The target is an Smr domain-containing protein from Acholeplasma, possibly a single domain of it.

Target sequence: MIRVIDVHDMDLFESTKLIRSLIEEKSKGILVIIHGYGSTSNQFKKLTEIRNIGRSRVKKGQLVISISGPELNDPLHRIKFTSDELSKLNSYIVNSGVTIMKK

Starting nanobody sequence: QVQLVESGGGVVQPGRSLRLSCAASGFIGNIIMMGWYRQAPGKQRELVASIVPKVDITNYADSVKGRFTISRDNSKNTMYLQMNSLKPEDTAVYYCATRPLGEVEGKRYWGQGTQVTVSS

This is the structural model for those sequences.
Amino acid sequence: MIRVIDVHDMDLFESTKLIRSLIEEKSKGILVIIHGYGSTSNQFKKLTEIRNIGRSRVKKGQLVISISGPELNDPLHRIKFTSDELSKLNSYIVNSGVTIMKK
Amino acid sequence: QVQLVESGGGVVQPGRSLRLSCAASGFIGNIIMMGWYRQAPGKQRELVASIVPKVDITNYADSVKGRFTISRDNSKNTMYLQMNSLKPEDTAVYYCATRPLGEVEGKRYWGQGTQVTVSS
Repeated sequence: MIRVIDVHDMDLFESTKLIRSLIEEKSKGILVIIHGYGSTSNQFKKLTEIRNIGRSRVKKGQLVISISGPELNDPLHRIKFTSDELSKLNSYIVNSGVTIMKK
Repeated sequence: QVQLVESGGGVVQPGRSLRLSCAASGFIGNIIMMGWYRQAPGKQRELVASIVPKVDITNYADSVKGRFTISRDNSKNTMYLQMNSLKPEDTAVYYCATRPLGEVEGKRYWGQGTQVTVSS
């Protein structure tokens, strides 16, 4: 179960509150967050905060892994996903404006 | 497929009110964001009001704050825009839009639009 959440045209508060709510759901699966690369100061704050949320929730045990699209190339990250999941996620490898979170 | 049906547009005098409706039908999945946009002749389409249903957050353009109210009836899959104290500068085609949660990246659905004309 892979859910794509496009927040690139949402503000920081809306984006982060939505993402935290989705992580806190009991359902398992993958969240693909489309937030943008951060070429403006507002996009950079959003990218940074979403990445920080991911790292914090992994530390808390609410996520198995939280990585950028390109980080999916790392074999140590790929082992966290099934073959079926990888086949659906591979297209995000070229997209630095994406964060992949596995619950 | 998602189908959006807008209604409630019309011609009104300044200071009057209108209520726009947007009924969603077809595929009824989780909604990330839904909102009202408007486009006046010769101008770019702009966001007027939006709601993020999952966390119950609303936003408004500065030009409509205090005059317009976005709301939703979950039981009818219908979104509303209550437009009070209408001004000539509110004249535009109003579109509803929705962004469902799904595996398709960046998909947004639009209605066909409804004309609102505020003339003295």

All structures and binding changes here are computed predictions, not measurements.

## Gly102 to tryptophan

The binder's Gly102, in CDR3, makes a backbone-to-backbone hydrogen bond with target Val4. Would G102W be an upgrade for binding?

No, it is a predicted downgrade, and the starting design remains the baseline. The mutant has no reliable pose. Pairing the backbones may require glycine's flexibility or small size.

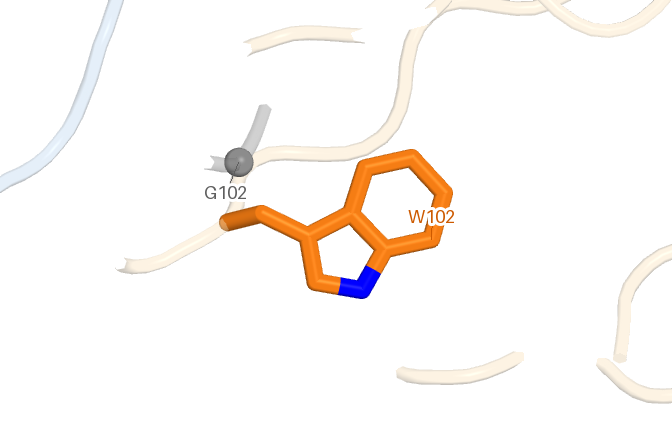
G102W, with no target residue near enough to draw; close-ups show old side chains in gray, new ones in orange and target residues in blue. In every panel, a dashed line is a polar contact in that particular model; the text counts only contacts that most of the models share.

## Ile32 to valine

Ile32, in CDR1, rests against target Ile5. Is binding enhanced by I32V?

No, predicted binding is essentially unaltered, so Ile32 stays. Val32 only grazes target Leu18, yet a slightly smaller nonpolar side chain seems tolerable.

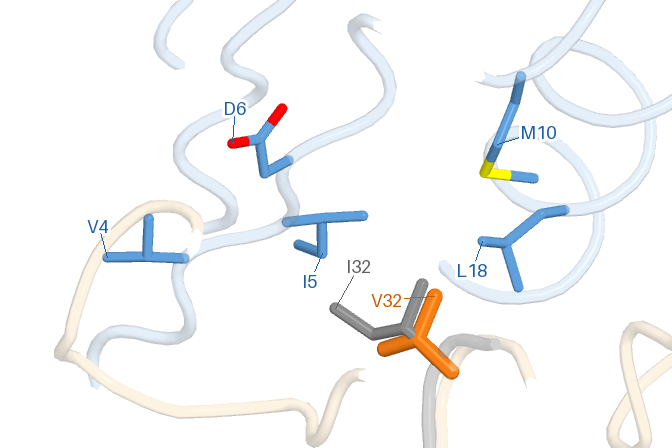
I32V with target Val4, Ile5, Asp6, Met10 and Leu18.

## Val55 to threonine

Val55, in CDR2, lies against target Lys17. Does V55T make a better binder?

No, a worse one is predicted, with no dependable pose. Threonine keeps valine's shape but trades a methyl for a hydroxyl, which probably suits the lysine's hydrocarbon stem less well.

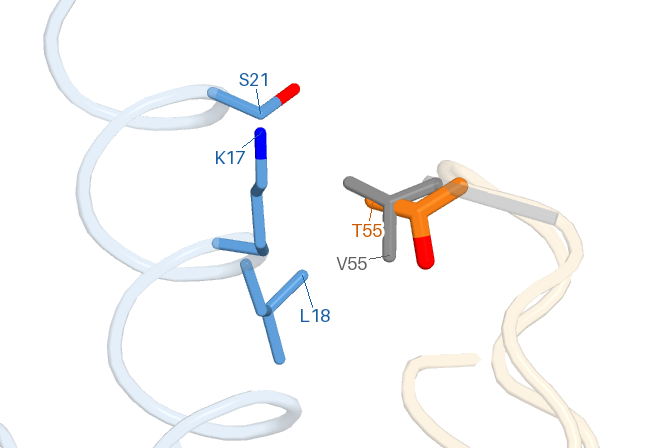
V55T with target Lys17, Leu18 and Ser21.

## Ser50 to valine

Ser50, in CDR2, just brushes target Glu14. Does S50V make the binder stickier?

No, it is modelled as less sticky, and its placement is uncertain. A larger, nonpolar side chain may fit poorly beside the charged glutamate.

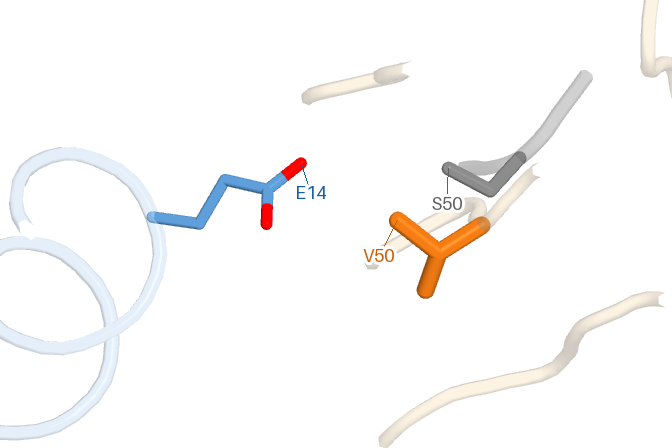
S50V with target Glu14.

## Ile57 to asparagine

Ile57, in CDR2, covers Phe13, Glu14 and Lys17 on a target helix. Suppose I57N is swapped in: is that an upgrade?

No, the prediction is a downgrade. No trustworthy pose emerges, but polar asparagine is probably a poor substitute for isoleucine's hydrophobic packing.

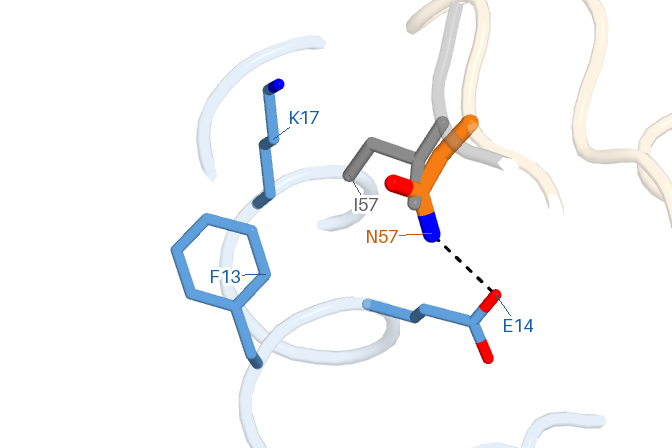
I57N with target Phe13, Glu14 and Lys17.

## Ser50 to leucine

The baseline still has Ser50, in faint contact with target Glu14. Does S50L enhance binding?

No, computed binding is diminished, and the pose is unresolved. Valine and leucine both lose to serine, suggesting a need for small size, polarity or both.

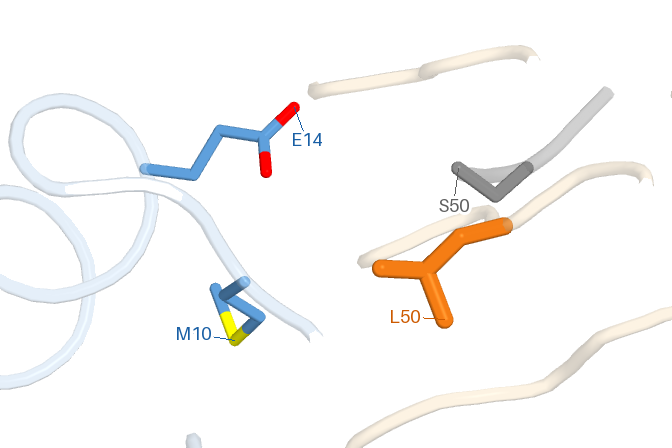
S50L with target Met10 and Glu14.

## Glu105 to glycine

Glu105, in CDR3, skims target Val4 and Tyr92. Is the E105G mutant a better binder?

No, it is predicted to be no different, and Glu105 is retained. Gly105 keeps only a glancing contact with target Val4, so the glutamate side chain apparently contributes little.

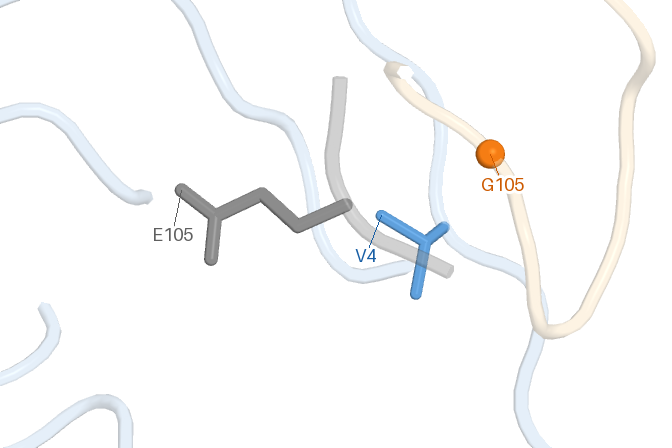
E105G with target Val4, the old binder laid onto the new pose.

## Lys54 to alanine

Lys54, in CDR2, lies along target Leu18, Ser21 and Leu22 and forms a salt bridge with Glu25. Is the binder stickier with K54A?

No, it is expected to be less sticky, and it cannot be placed with confidence. Alanine lacks both the long stem and the charge, so packing and salt bridge are presumably lost together.

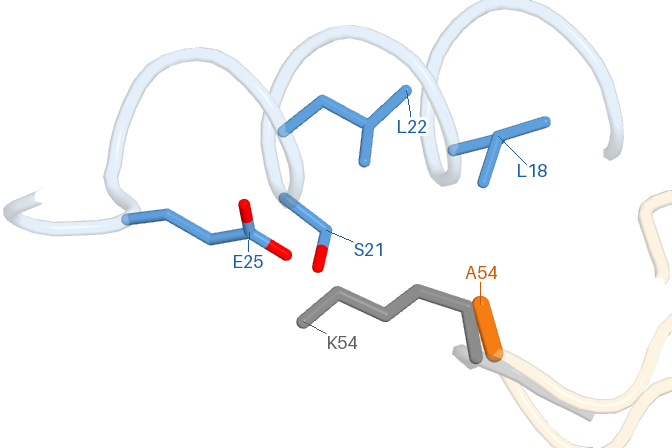
K54A with target Leu18, Ser21, Leu22 and Glu25.

## Leu101 to tyrosine

Leu101, in CDR3, sits against Arg3 and Ile5 on a target strand. Would swapping in L101Y be an upgrade?

Yes, it is a predicted upgrade, and this mutant becomes the baseline. Tyr101 keeps target Ile5 and now packs against Leu22 in place of Arg3. The longer aromatic side chain likely spans the hydrophobic surface between strand and helix.

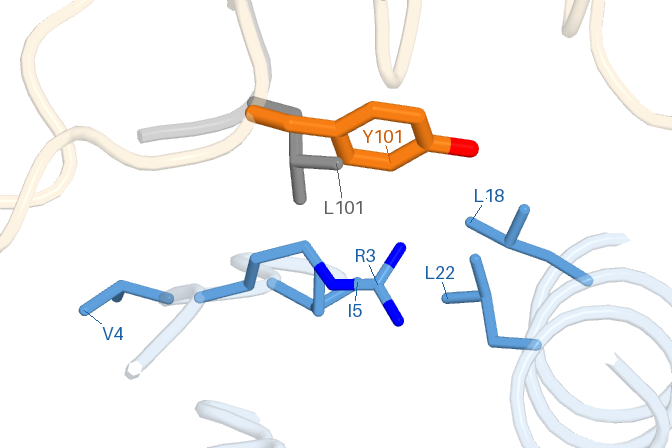
L101Y with target Arg3, Val4, Ile5, Leu18 and Leu22.

## Ile32 to lysine

In the new baseline, Ile32 still leans on target Ile5. Is binding enhanced by I32K?

No, predicted binding is greatly diminished, with no credible pose. Since valine is tolerated here, the likely problem is forcing a long, charged side chain onto a nonpolar patch.

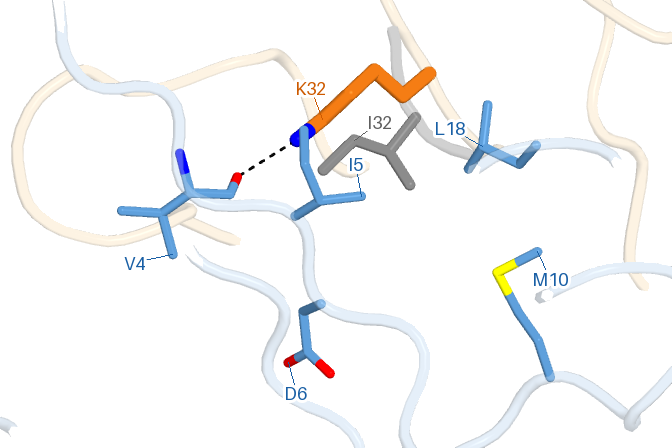
I32K with target Val4, Ile5, Asp6, Met10 and Leu18.

## Val55 to serine

The binder's Val55 now contacts both Lys17 and Leu18 of the target. Does V55S make a better binder?

No, a far worse one is predicted, and its pose is in doubt. Serine is polar like threonine and smaller too, so it probably gives up even more hydrophobic contact.

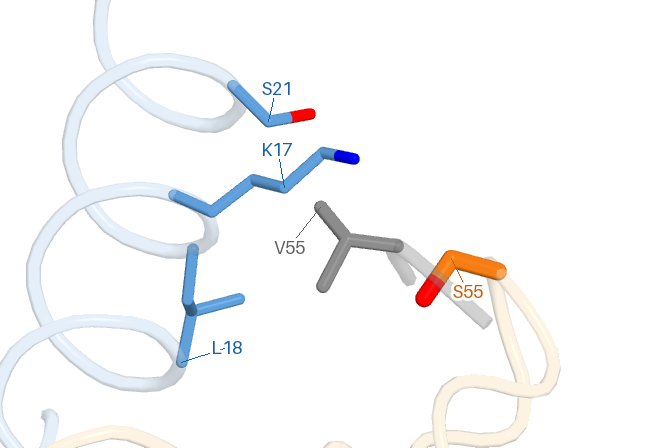
V55S laid onto the earlier design's pose, with target Lys17, Leu18 and Ser21.

## Val55 to leucine

V55L puts a larger nonpolar residue where the binder's valine meets target Lys17 and Leu18. Is this mutant stickier?

No, it is computed to be less sticky, without a settled pose. With threonine, serine and leucine all falling short, the site appears to favor both valine's compact shape and its nonpolar surface.

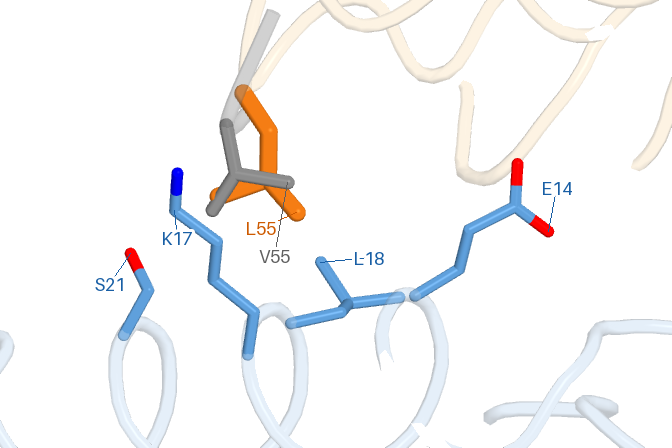
V55L with target Glu14, Lys17, Leu18 and Ser21.

## Gly106 to alanine

Gly106, in CDR3, scarcely reaches target Asp6. Suppose G106A goes in: is that an upgrade?

Yes, a large predicted upgrade, and it joins L101Y in the baseline. Ala106 packs against target Asp6, and the binder's Arg108 gains a salt bridge to that same aspartate. The added methyl may fill a small gap while steadying the loop.

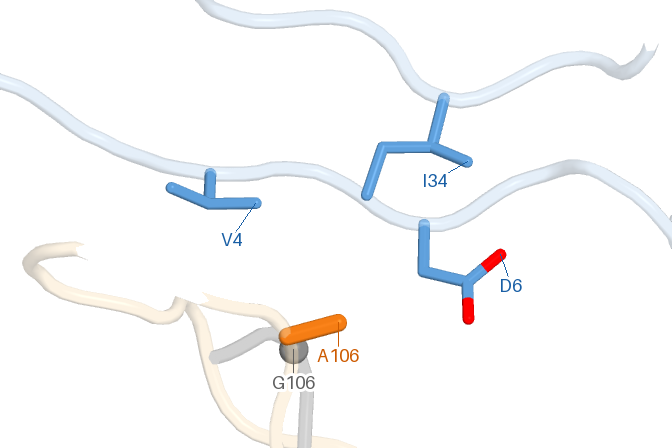
G106A with target Val4, Asp6 and Ile34.

## Tyr101 to aspartate

The binder's Tyr101 lies across target Ile5 and Leu22. Does the Y101D replacement enhance binding?

No, modelled binding is diminished, so Tyr101 stays. Asp101 forms a salt bridge with target Arg3 but loses the packing. Taken together, leucine, tyrosine and aspartate suggest that hydrophobic coverage is worth more here than a charge pair.

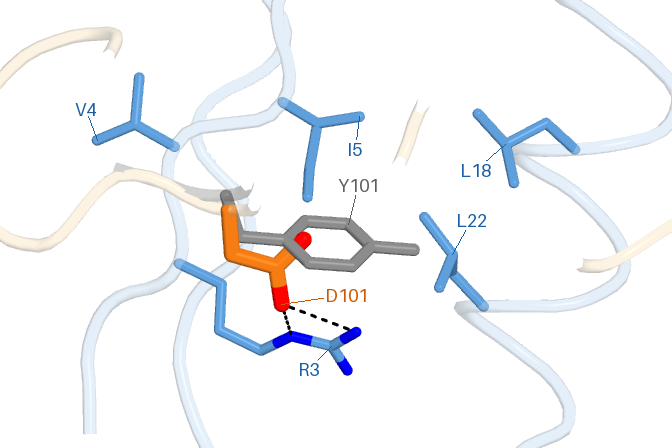
Y101D with target Arg3, Val4, Ile5, Leu18 and Leu22.

## Val104 to tryptophan

Val104, in CDR3, hydrogen-bonds through its backbone to target Tyr92. Does V104W make a better binder?

No, the prediction is a worse one. Trp104 keeps that bond and adds packing against target Lys88, so the contacts do not explain the decline.

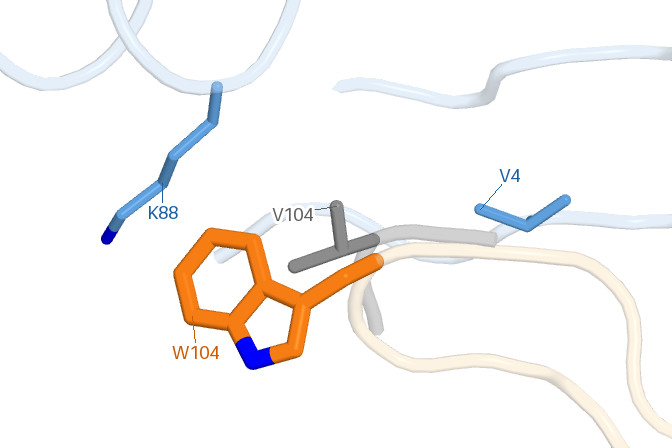
V104W with target Val4 and Lys88.

## Glu105 to phenylalanine

The binder's Glu105 has only marginal contact with target Val4 and Tyr92. Does E105F make the nanobody stickier?

No, it is predicted to be about equally sticky, and the baseline stands. Phe105 merely brushes target Val4, Ser91 and Tyr92. Neither glycine nor a ring matters much, probably because this side chain is peripheral.

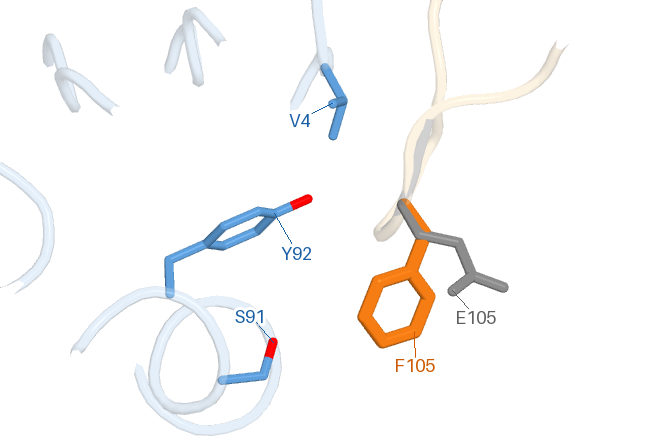
E105F with target Val4, Ser91 and Tyr92.

## Arg99 to lysine

Arg99, in CDR3, packs against target Asp6, hydrogen-bonds to its backbone and forms a salt bridge with Asp9. Would R99K be an upgrade?

Yes, it is a computed upgrade and is carried forward. Lys99 makes the same contacts. Elsewhere, the binder's Ile32 gains packing against target Met10, while its Arg108 loses the salt bridge to target Asp6. The slimmer lysine may let the interface settle differently, though these mixed changes leave the cause unclear.

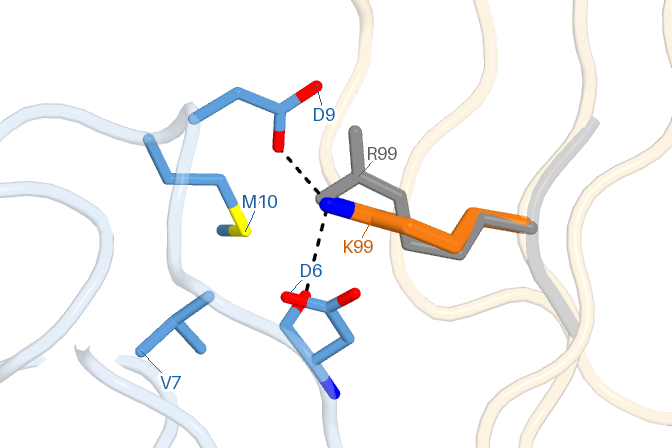
R99K with target Asp6, Val7, Asp9 and Met10.

## What the target wants

The best design combines L101Y, G106A and R99K. It has a confidently modelled interface and is predicted to bind far better than the start.

Final sequence: QVQLVESGGGVVQPGRSLRLSCAASGFIGNIIMMGWYRQAPGKQRELVASIVPKVDITNYADSVKGRFTISRDNSKNTMYLQMNSLKPEDTAVYYCATKPYGEVEAKRYWGQGTQVTVSS

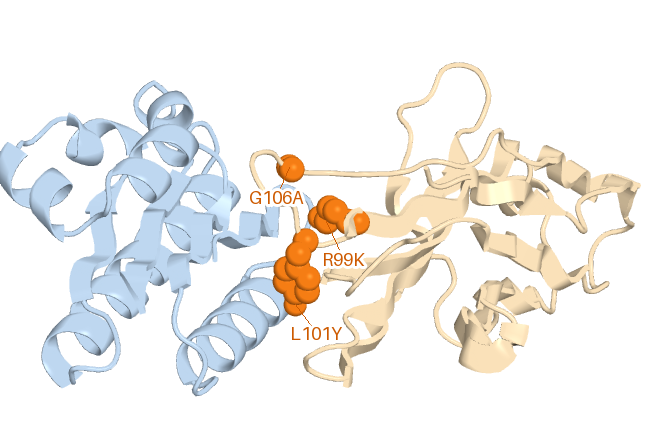
The final complex, with the target pale blue, the binder pale orange and the side chains that differ from the start as orange spheres.

Along the target strand from Arg3 to Asp6, the predictions favor a closely fitted CDR3. Binder Tyr101 covers target Arg3, Ile5 and the nearby Leu22 in the final model, Gly102 pairs with the backbone of target Val4, and Ala106 rests on target Asp6. Binder Lys99 and Arg108 supply positive charge to target Asp9, while a nonpolar residue at binder position 32 meets target Ile5 and Met10.

Along the target helix, they favor keeping CDR2 as it is: long, positive Lys54 reaching target Glu25, compact Val55 against target Lys17 and Leu18, and hydrophobic Ile57 over target Phe13, Glu14 and Lys17. Binder Met33, Tyr37, Val52 and Asn59 also make contact, but their preferences are untested.

On the binder, the predictions argue against lysine at 32, aspartate at 101, polar replacements at 55 or 57, and trimming Lys54. They also disfavor added nonpolar bulk at 50, 55, 102 and 104. Position 105 accepts very different side chains with little predicted effect.